Biochemist: The target is a tetratricopeptide repeat protein, with this sequence: MSEFTAYAIDVASVNHEGVGTSIDGVLIDPNTLRPFINDEQAADRSMANGTPTDQVVIHMARGELALAGNLIAESRFEDPTNAHLRVLDTELTRLQGDFDRAINRLRKLVDEFSGTYYEPLMQHHLGMSFFAKGDYKAAVTRFRTALEQRQQMGSSQHLLNASAGCLRLAEERAQN

The starting binder is a nanobody, numbered sequentially along its chain: EVQLVESGGGLVQAGGSLRLSCVASGISANLNSMAWYRQPPGNERDWVATIIGERIKYADSVKGRFTVSRDNAKNTLYLQMNSLEPEDTATYYCWDLQDEIWGQGTLVTVSS

Computed backbone of the complex, before any changes:
């Protein structure tokens, strides 16, 4: 498994309406980094054809956080060591508004996976939780770290674009 | 903040039994989503069992010999280990899936 792209932000499509994702019908709000549905028919197709991870993100984008939580819990029960599901669980915590808890969970994940293939993913999402909290300087630090690590590892262009785009958004917020 | 403390480890003969305890403390402590892991000497941590709500799943190597239980009134998670084998020698950790918290571990040594 060479990359995690189900929740990747595609900054090439950054505009007034949102930032693109790898899930057809789902965009990211550049002000909050929250997912939302921009095309319900496309999202319905993505739900029907997608992985459990895709389905969780679509539920999150629809504001169906209880359903997202149930699916995450079932998925983690079936695959308890899955690092992507552990990160996705912290995204639910962020979307529920408990930014400090999400940050604390992600700091522990960064520490556990330090130096591994998974660290950049955890750094990136740690940045997203700092961004949601309004701590844009901390968000810049986390996104820059994720971008540098992804560059060193030769990560896919989608992952590089996601970290670079989030870094730019956080830098713009930190200046204001 | 939540803290997890394992106890009940020790030296036991092959074929014996041992019960480990994991006590959770702290303001938001709960045991809804927990797991047991073990780390044999010189090896990586291996998954042993997971409990989420009322559902429990075990690693194949311990099925039928190990049982997880929870006492919410005492904020304690248990691992009952029966028919112990020398291969079960490891440091045993409990883990809170929700808050990403590991306990300090308790050593179990199974002698032949």
């Amino acid at each position: 498994m060479s990359e995690f792209t189900a929740y990747a932000i595609d900054v090439a499509s950054v505009n007034h309406e949102g930032v693109g994702t790898s899930i057809d019908g789902v965009l990211i709000d550049p002000n909050t980094l929250r997912p939302f549905i921009n095309d319900e028919q496309a999202a319905d197709r993505s739900m029907a054809n997608g992985t459990p991870t895709d389905q969780v993100v679509i539920h999150m984008a629809r504001g169906e956080l209880a359903l997202a939580g149930n699916l995450i819990a079932e998925s983690r029960f079936e695959d308890p060591t899955n690092a992507h599901l552990r990160v996705l669980d912290t995204e639910l915590t962020r979307l529920q508004g408990d930014f400090d808890r999400a940050i604390n969970r992600l700091r522990k994940l960064v520490d556990e996976f330090s130096g591994t293939y998974y660290e950049p993913l955890m750094q990136h999402h740690l940045g997203m939780s700092f961004f949601a909290k309004g701590d844009y300087k901390a968000a810049v630090t986390r996104f820059r770290t994720a971008l540098e690590q992804r560059q060193q590892m030769g990560s896919s262009q989608h992952l590089l674009n996601a970290s670079a785009g989030c870094l730019r958004l956080a830098e713009e917020r930190a200046q204001n | 903040e939540v803290q997890l403390v394992e106890s009940g480890g020790g030296l036991v003969q092959a074929g014996g039994s041992l019960r480990l305890s994991c006590v959770a403390s702290g303001i938001s402590a709960n045991l809804n989503s927990m797991a047991w892991y073990r780390q044999p000497p010189g090896n990586e941590r291996d998954w042993v069992a997971t409990i989420i709500g009322e559902r429990i799943k075990y690693a194949d190597s311990v099925k039928g010999r190990f049982t997880v239980s929870r006492d919410n009134a005492k904020n304690t998670l248990y691992l009952q280990m029966n028919s112990l084998e020398p291969e079960d020698t490891a440091t045993y950790y409990c883990w809170d899936l929700q808050d990403e918290i590991w306990g300090q571990g308790t050593l179990v040594t199974v002698s032949s």

Structural biologist: All structures and binding effects here are computed predictions and should not be taken as measurements.

Biochemist: How does Thr50 to Ser with Glu100 to Ser look for binding?

Structural biologist: Very poor; predicted binding deteriorates sharply, and no reliable pose emerges. Thr50 in CDR2 only grazes the target, but Glu100 in CDR3 forms salt bridges with the target's Arg76 and Arg86 and rests against Arg105, Lys108 and Leu109. A short, neutral serine probably serves that basic patch badly, though the pair doesn't isolate it.

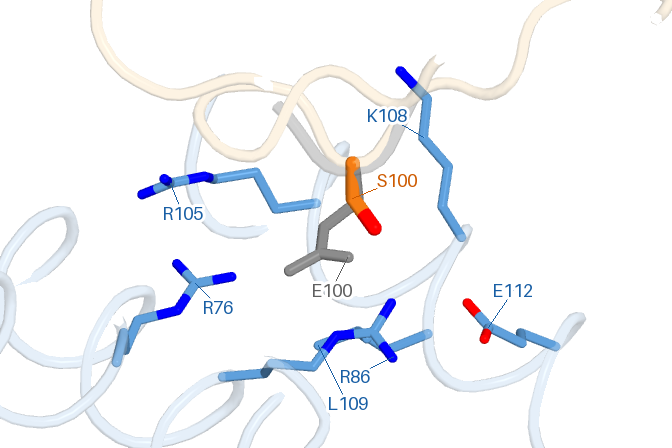
Glu100 to Ser, laid onto the earlier pose near target Arg76, Arg86 and Arg105, with the old side chain gray, the new one orange and target residues blue. The close-ups each come from a single predicted structure, whose polar contacts are dashed; the text counts only contacts that most of the models share.

Biochemist: Is Glu100 to Gln alone a gain-of-affinity substitution?

Structural biologist: No, it reduces predicted affinity. Glutamine keeps the length without the charge, and both salt bridges disappear. The binder shifts, finding hydrogen bonds elsewhere, but its Ile52, Arg55 and Lys57 leave the target's Phe77. The charge seems to help anchor the binder.

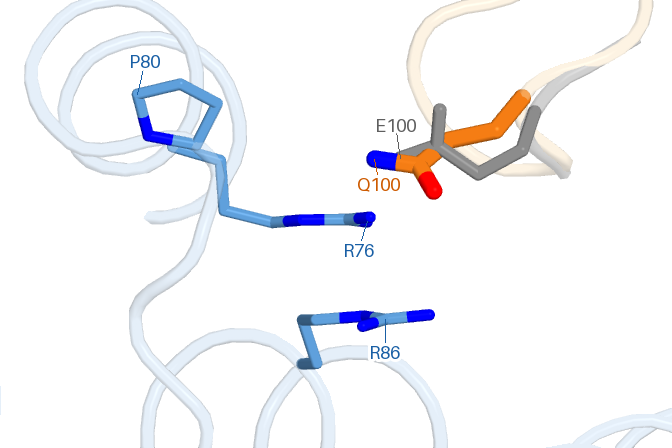
Glu100 to Gln near target Arg76, Pro80 and Arg86, with the old binder laid onto the new pose.

Biochemist: Does the variant with Leu97 to Phe and Asp99 to Asn hold on more tightly?

Structural biologist: Seemingly not; its modelled grip loosens greatly, with no dependable pose. In the starting CDR3, Leu97 lies against the target's Arg76 and hydrogen-bonds to it through the backbone, while Asp99 pairs with the target's Arg101. Either the bulkier ring or the lost charge could be responsible.

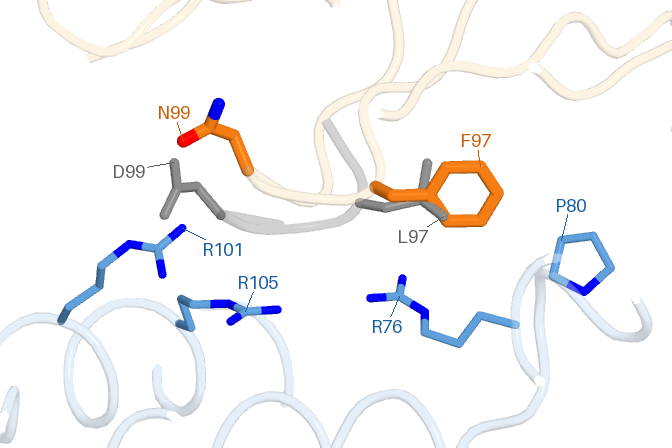
Leu97 to Phe and Asp99 to Asn, with target Arg76, Pro80, Arg101 and Arg105.

Biochemist: How does Arg55 to Lys with Glu100 to Asp look?

Structural biologist: Predicted binding deteriorates badly, and the model cannot place the binder with confidence. Arg55 in CDR2 normally touches the target's Phe77 and bridges to Glu78. Both substitutions preserve charge but shorten the side chain, so reach may matter too.

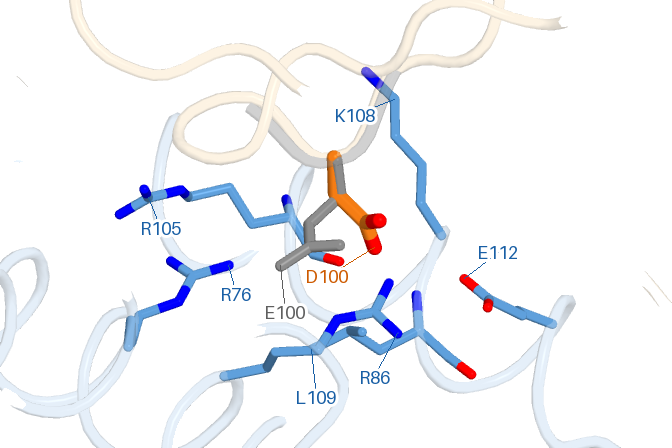
Glu100 to Asp, laid onto the earlier pose near target Arg76, Arg86 and Arg105.

Biochemist: Does Arg55 to Lys with Lys57 to Ala gain affinity?

Structural biologist: No, computed affinity drops. Both CDR2 positions still touch the target's Phe77, but both lose their salt bridges to Glu78, and Lys57's hydrogen bond to that residue's backbone goes too. Nonpolar contact apparently cannot make up for those links.

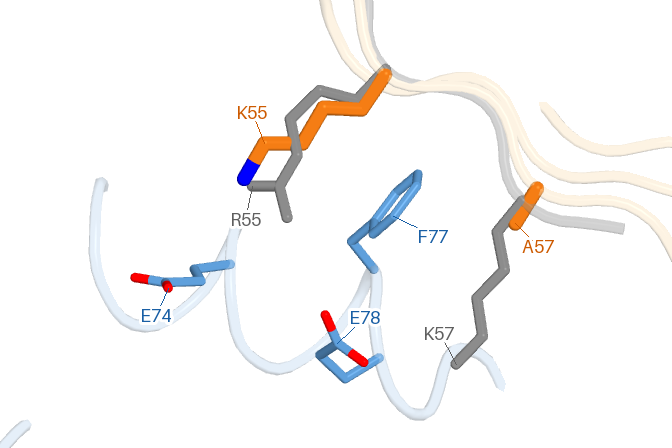
Arg55 to Lys and Lys57 to Ala, with target Glu74, Phe77 and Glu78.

Biochemist: Does Glu100 to Asp by itself give a tighter hold?

Structural biologist: Seemingly not; the predicted hold loosens. Aspartate keeps the bridge to the target's Arg86 and adds one to Arg105, but loses Arg76 and the contact with Lys108. Glutamate's extra methylene probably helps it span this patch.

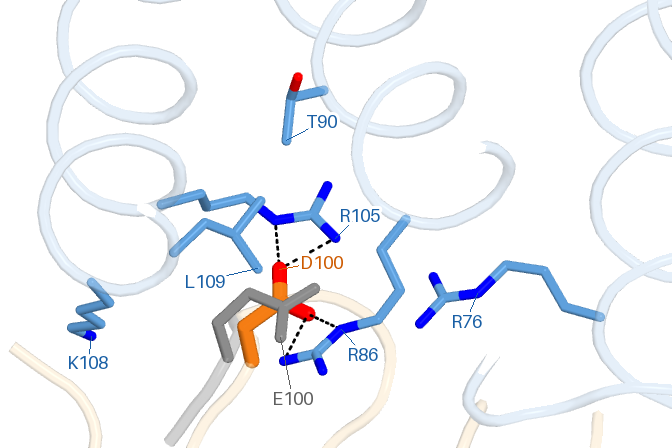
Glu100 to Asp, with target Arg76, Arg86, Arg105 and Lys108.

Biochemist: How do Asp99 to Glu and Glu100 to Asp look together?

Structural biologist: Poor; modelled binding weakens, without a trustworthy pose. The swap preserves CDR3's net charge but moves the carboxylates that meet the target's Arg101, Arg76 and Arg86. Their placement seems important, although shortening residue 100 is already unfavorable alone.

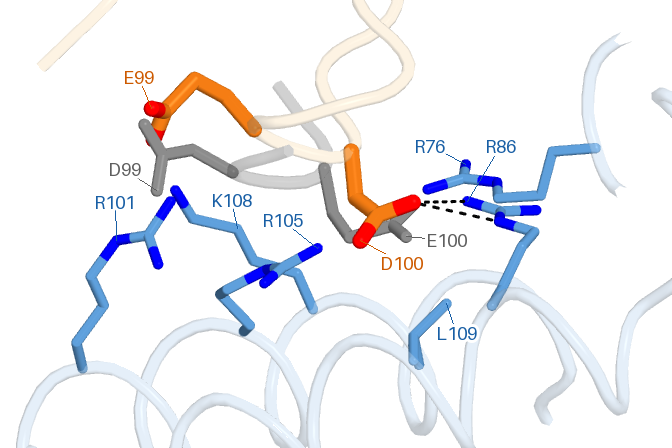
Asp99 to Glu and Glu100 to Asp, with target Arg76, Arg86, Arg101 and Arg105.

Biochemist: Is Ile56 to Asp with Ile101 to Val a gain-of-affinity pair?

Structural biologist: Yes, predicted affinity improves, and this design becomes the current lead. Ile56 in CDR2 and Ile101 in CDR3 only brush the target, and neither replacement makes a lasting contact. Instead the binder repositions: its Ala35 meets the target's Phe77 and its Ile52 reaches Asn70 and Ala73, while its Arg55 and Lys57 leave Phe77. The benefit looks indirect, and I can't assign it to either substitution.

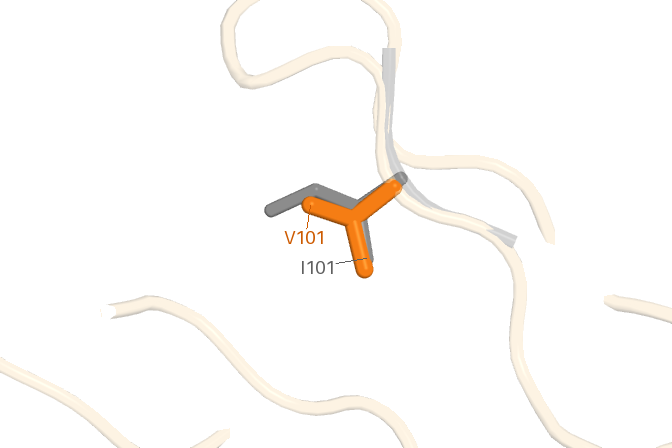
Ile101 to Val, with the old binder laid onto the new pose and no target residue close enough to draw.

Biochemist: On that lead, does Ser28 to Phe tighten the grip?

Structural biologist: Seemingly not; the computed grip slackens. Ser28 in CDR1 touches the target's Arg101 and makes a backbone hydrogen bond with it. Phenylalanine lies against Arg101 and the target's Asp100, but that bond is gone. A large nonpolar ring may suit this charged surface poorly.

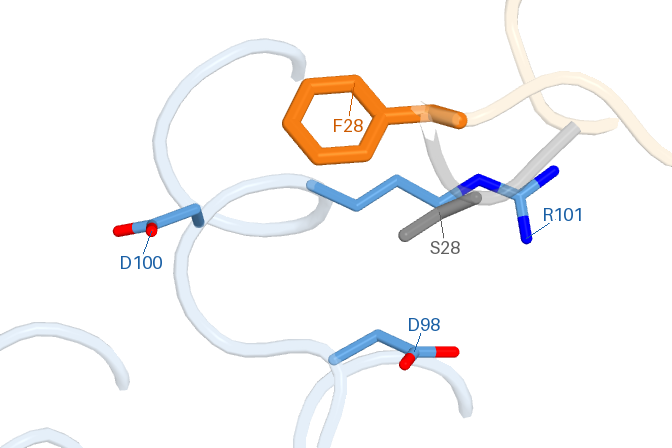
Ser28 to Phe, with target Asp98, Asp100 and Arg101.

Biochemist: How does Gln98 to Ser with Asp99 to Glu look?

Structural biologist: Poor; binding is expected to decline. The lead's Gln98 hydrogen-bonds to the target's Thr93 and Arg101, whereas serine keeps only the backbone bond to Arg105. Glu99 preserves the bridge to Arg101. Elsewhere, the binder's Ala35, Ile52 and Trp95 lose the target's Phe77 while Trp47 gains it, so the cost may extend beyond the substituted sites.

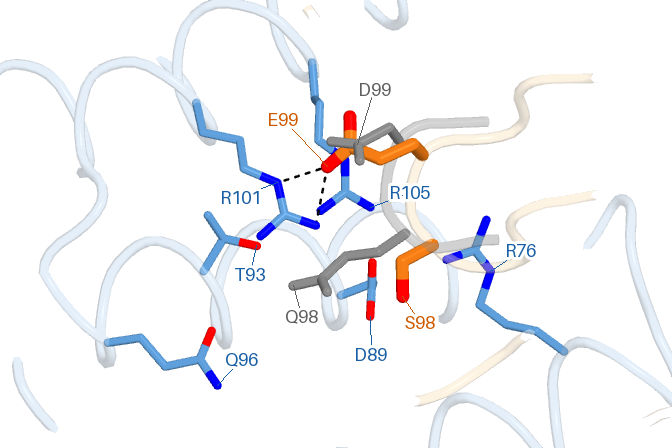
Gln98 to Ser and Asp99 to Glu, with target Thr93, Arg101 and Arg105.

Biochemist: Does Ser33 to Asn with Asp99 to Leu gain affinity?

Structural biologist: No, predicted affinity falls steeply, and no convincing pose remains. Ser33 in CDR1 just skims the target's Ala73, and leucine cannot replace Asp99's salt bridge to the target's Arg101. Crowding at the first site or lost charge at the second could each contribute.

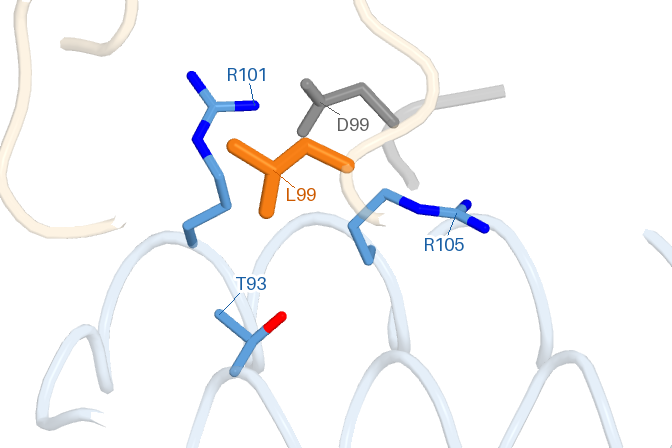
Asp99 to Leu, with target Thr93, Arg101 and Arg105.

Biochemist: Does the Gln98 to Asp variant hold on more tightly?

Structural biologist: Seemingly not; the modelled hold is far weaker, and the pose is uncertain. An acid might seem suited to the nearby target arginines, but the target's Asp89 is also close. Aspartate may be repelled there, and it lacks glutamine's reach and hydrogen-bond donor.

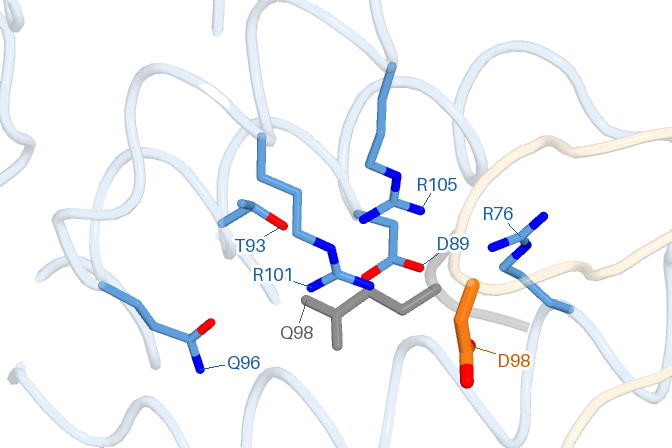
Gln98 to Asp, with target Asp89, Thr93, Arg101 and Arg105.

Biochemist: How does Ala35 to Tyr look for binding?

Structural biologist: Promising: predicted binding improves, and this becomes the current lead, retaining Asp56 and Val101. This CDR1 position already touches the target's Phe77, and tyrosine plausibly offers that ring a broader, aromatic partner. The binder's Trp47 and Lys57 also gain contact with Phe77 as Trp95 and Leu97 lose it, and Lys57 gains a salt bridge to the target's Glu74.

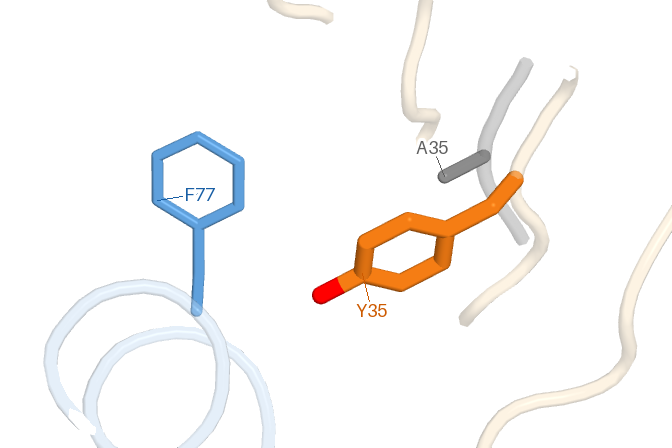
Ala35 to Tyr, with target Phe77.

Biochemist: Is Ile52 to Val with Leu97 to Arg a gain-of-affinity pair?

Structural biologist: No, it lowers computed affinity. Valine keeps Ile52's contacts with the target's Ala73 and Glu74 but falls short of Phe77. Arg97 retains leucine's contacts and adds a bridge to the target's Asp89, yet puts positive charge beside Arg76. Lost packing, repulsion or both may outweigh the new bridge.

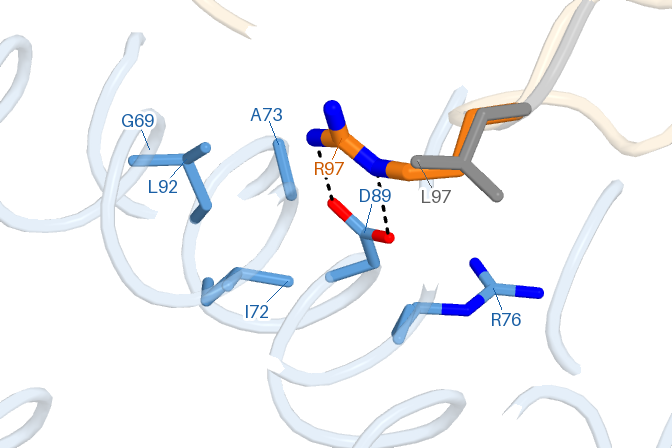
Leu97 to Arg, with target Ala73, Arg76 and Asp89.

Biochemist: Does Ser33 to Ile strengthen the grip?

Structural biologist: Seemingly not; the predicted grip loosens severely. Where serine hardly meets the target's Ala73, isoleucine presses against both Gly69 and Ala73, and the binder's Ile52 loses the target's Phe77. I infer that space is tight here, so added bulk disturbs better contacts nearby.

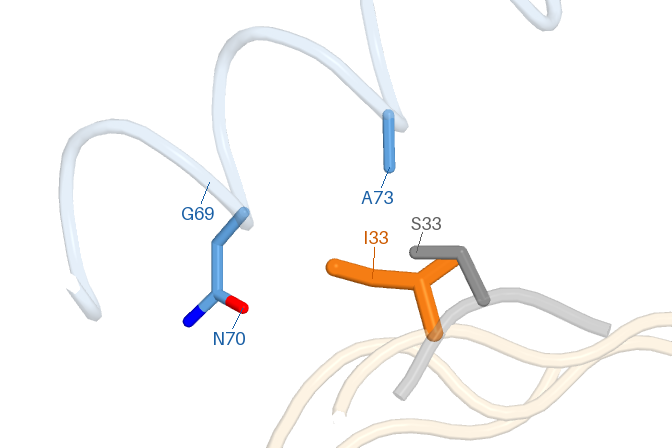
Ser33 to Ile, with target Gly69, Asn70 and Ala73.

Biochemist: How does Asn30 to Ser look?

Structural biologist: Unremarkable, with predicted binding about unchanged, so the current lead stays. Asn30 in CDR1 only glances off the target's Arg101, and serine makes no persistent contact. There seems little to lose here.

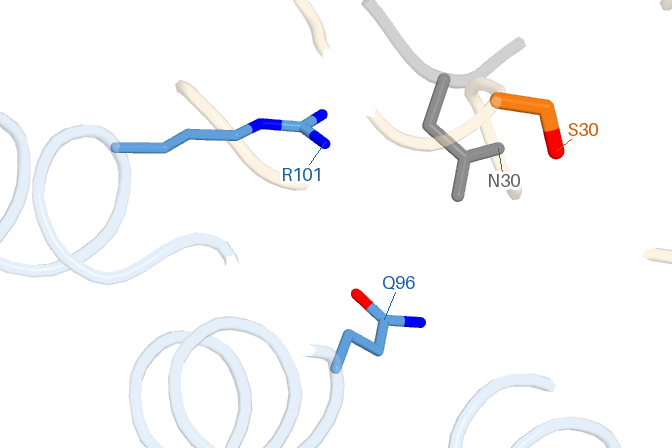
Asn30 to Ser, with target Gln96 and Arg101.

Biochemist: Does Lys57 to Arg with Gln98 to Ser gain affinity?

Structural biologist: No, expected affinity is essentially unchanged, and neither is kept. Arg57 maintains contact with the target's Glu74 and Phe77 and adds a bridge to Glu78. Ser98 trades hydrogen bonds with the target's Thr93 and Arg101 for one with Asp89. The effects may cancel, or both may be small.

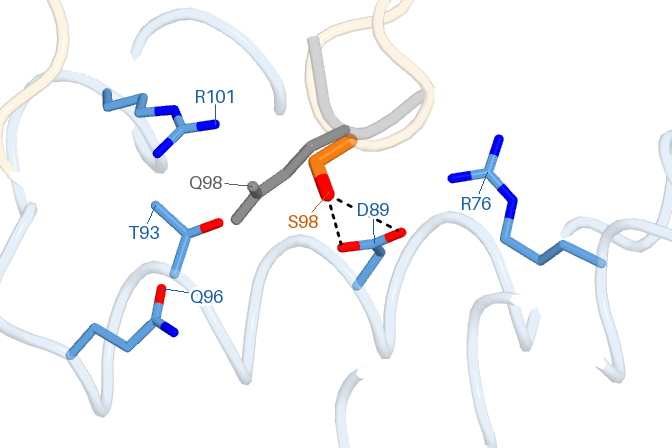
Gln98 to Ser, with target Asp89, Thr93 and Arg101.

Biochemist: Does the Tyr35 to Asp variant hold on more tightly?

Structural biologist: Seemingly not; its modelled grip weakens. Aspartate loses tyrosine's contact with the target's Phe77, and the binder's Ile52 leaves that ring too, picking up the target's Asn70. A small, charged side chain appears a poor partner for phenylalanine.

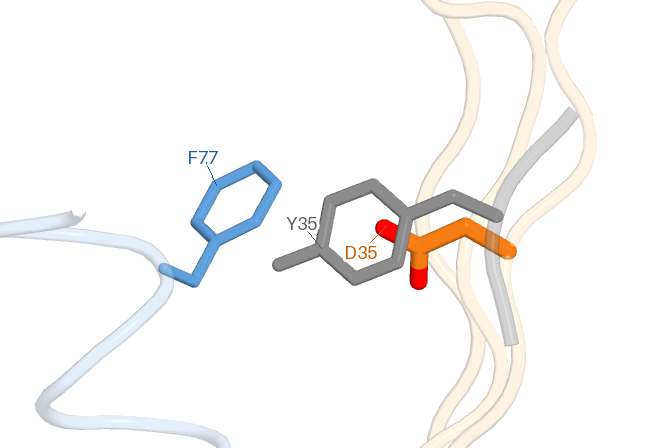
Tyr35 to Asp, with target Phe77.

Biochemist: Which design is best overall?

Structural biologist: The one carrying Ala35 to Tyr, Ile56 to Asp and Ile101 to Val. It is predicted to bind far better than the start, with a confidently modelled interface. Its sequence is: EVQLVESGGGLVQAGGSLRLSCVASGISANLNSMYWYRQPPGNERDWVATIIGERDKYADSVKGRFTVSRDNAKNTLYLQMNSLEPEDTATYYCWDLQDEVWGQGTLVTVSS

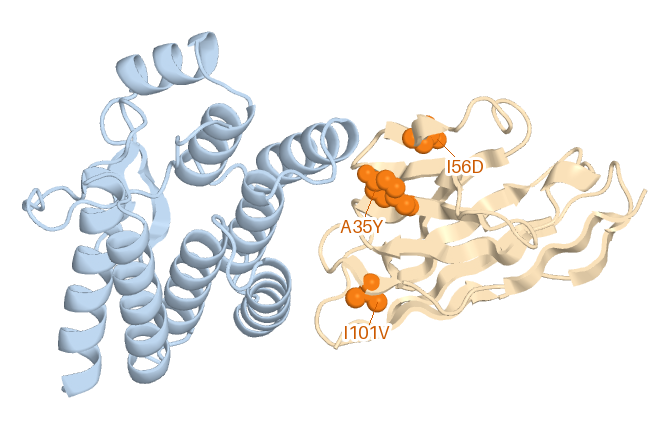
The final complex, with the target pale blue, the binder pale orange and the side chains that differ from the start as orange spheres.

Biochemist: What does this target want from a binder?

Structural biologist: The predictions favor two things. One is close packing around the target's helical Phe77, supplied by the binder's Tyr35, Trp47, Thr50 and Ile52, with an aromatic ring preferred at 35. Beside them, the binder's positive Arg55 and Lys57 pair with the target's Glu74.

The other is an acidic CDR3 facing the target's arginines. Glu100 bridges to Arg76, Arg86 and Arg105, apparently needing both its charge and its length, while Asp99 pairs with the target's Arg101. The binder's nonpolar Leu97 lies against the target's Ala73 and Arg76, and its neutral, polar Gln98 bonds to Thr93 and Arg101. Asp56 and Val101 in the binder are favored as a pair, probably indirectly.

The predictions argue against bulk at binder positions 28 and 33, aspartate at 35 or 98, and neutralizing or shortening Glu100. Be wary, too, of new contacts that come at the expense of packing around the target's Phe77.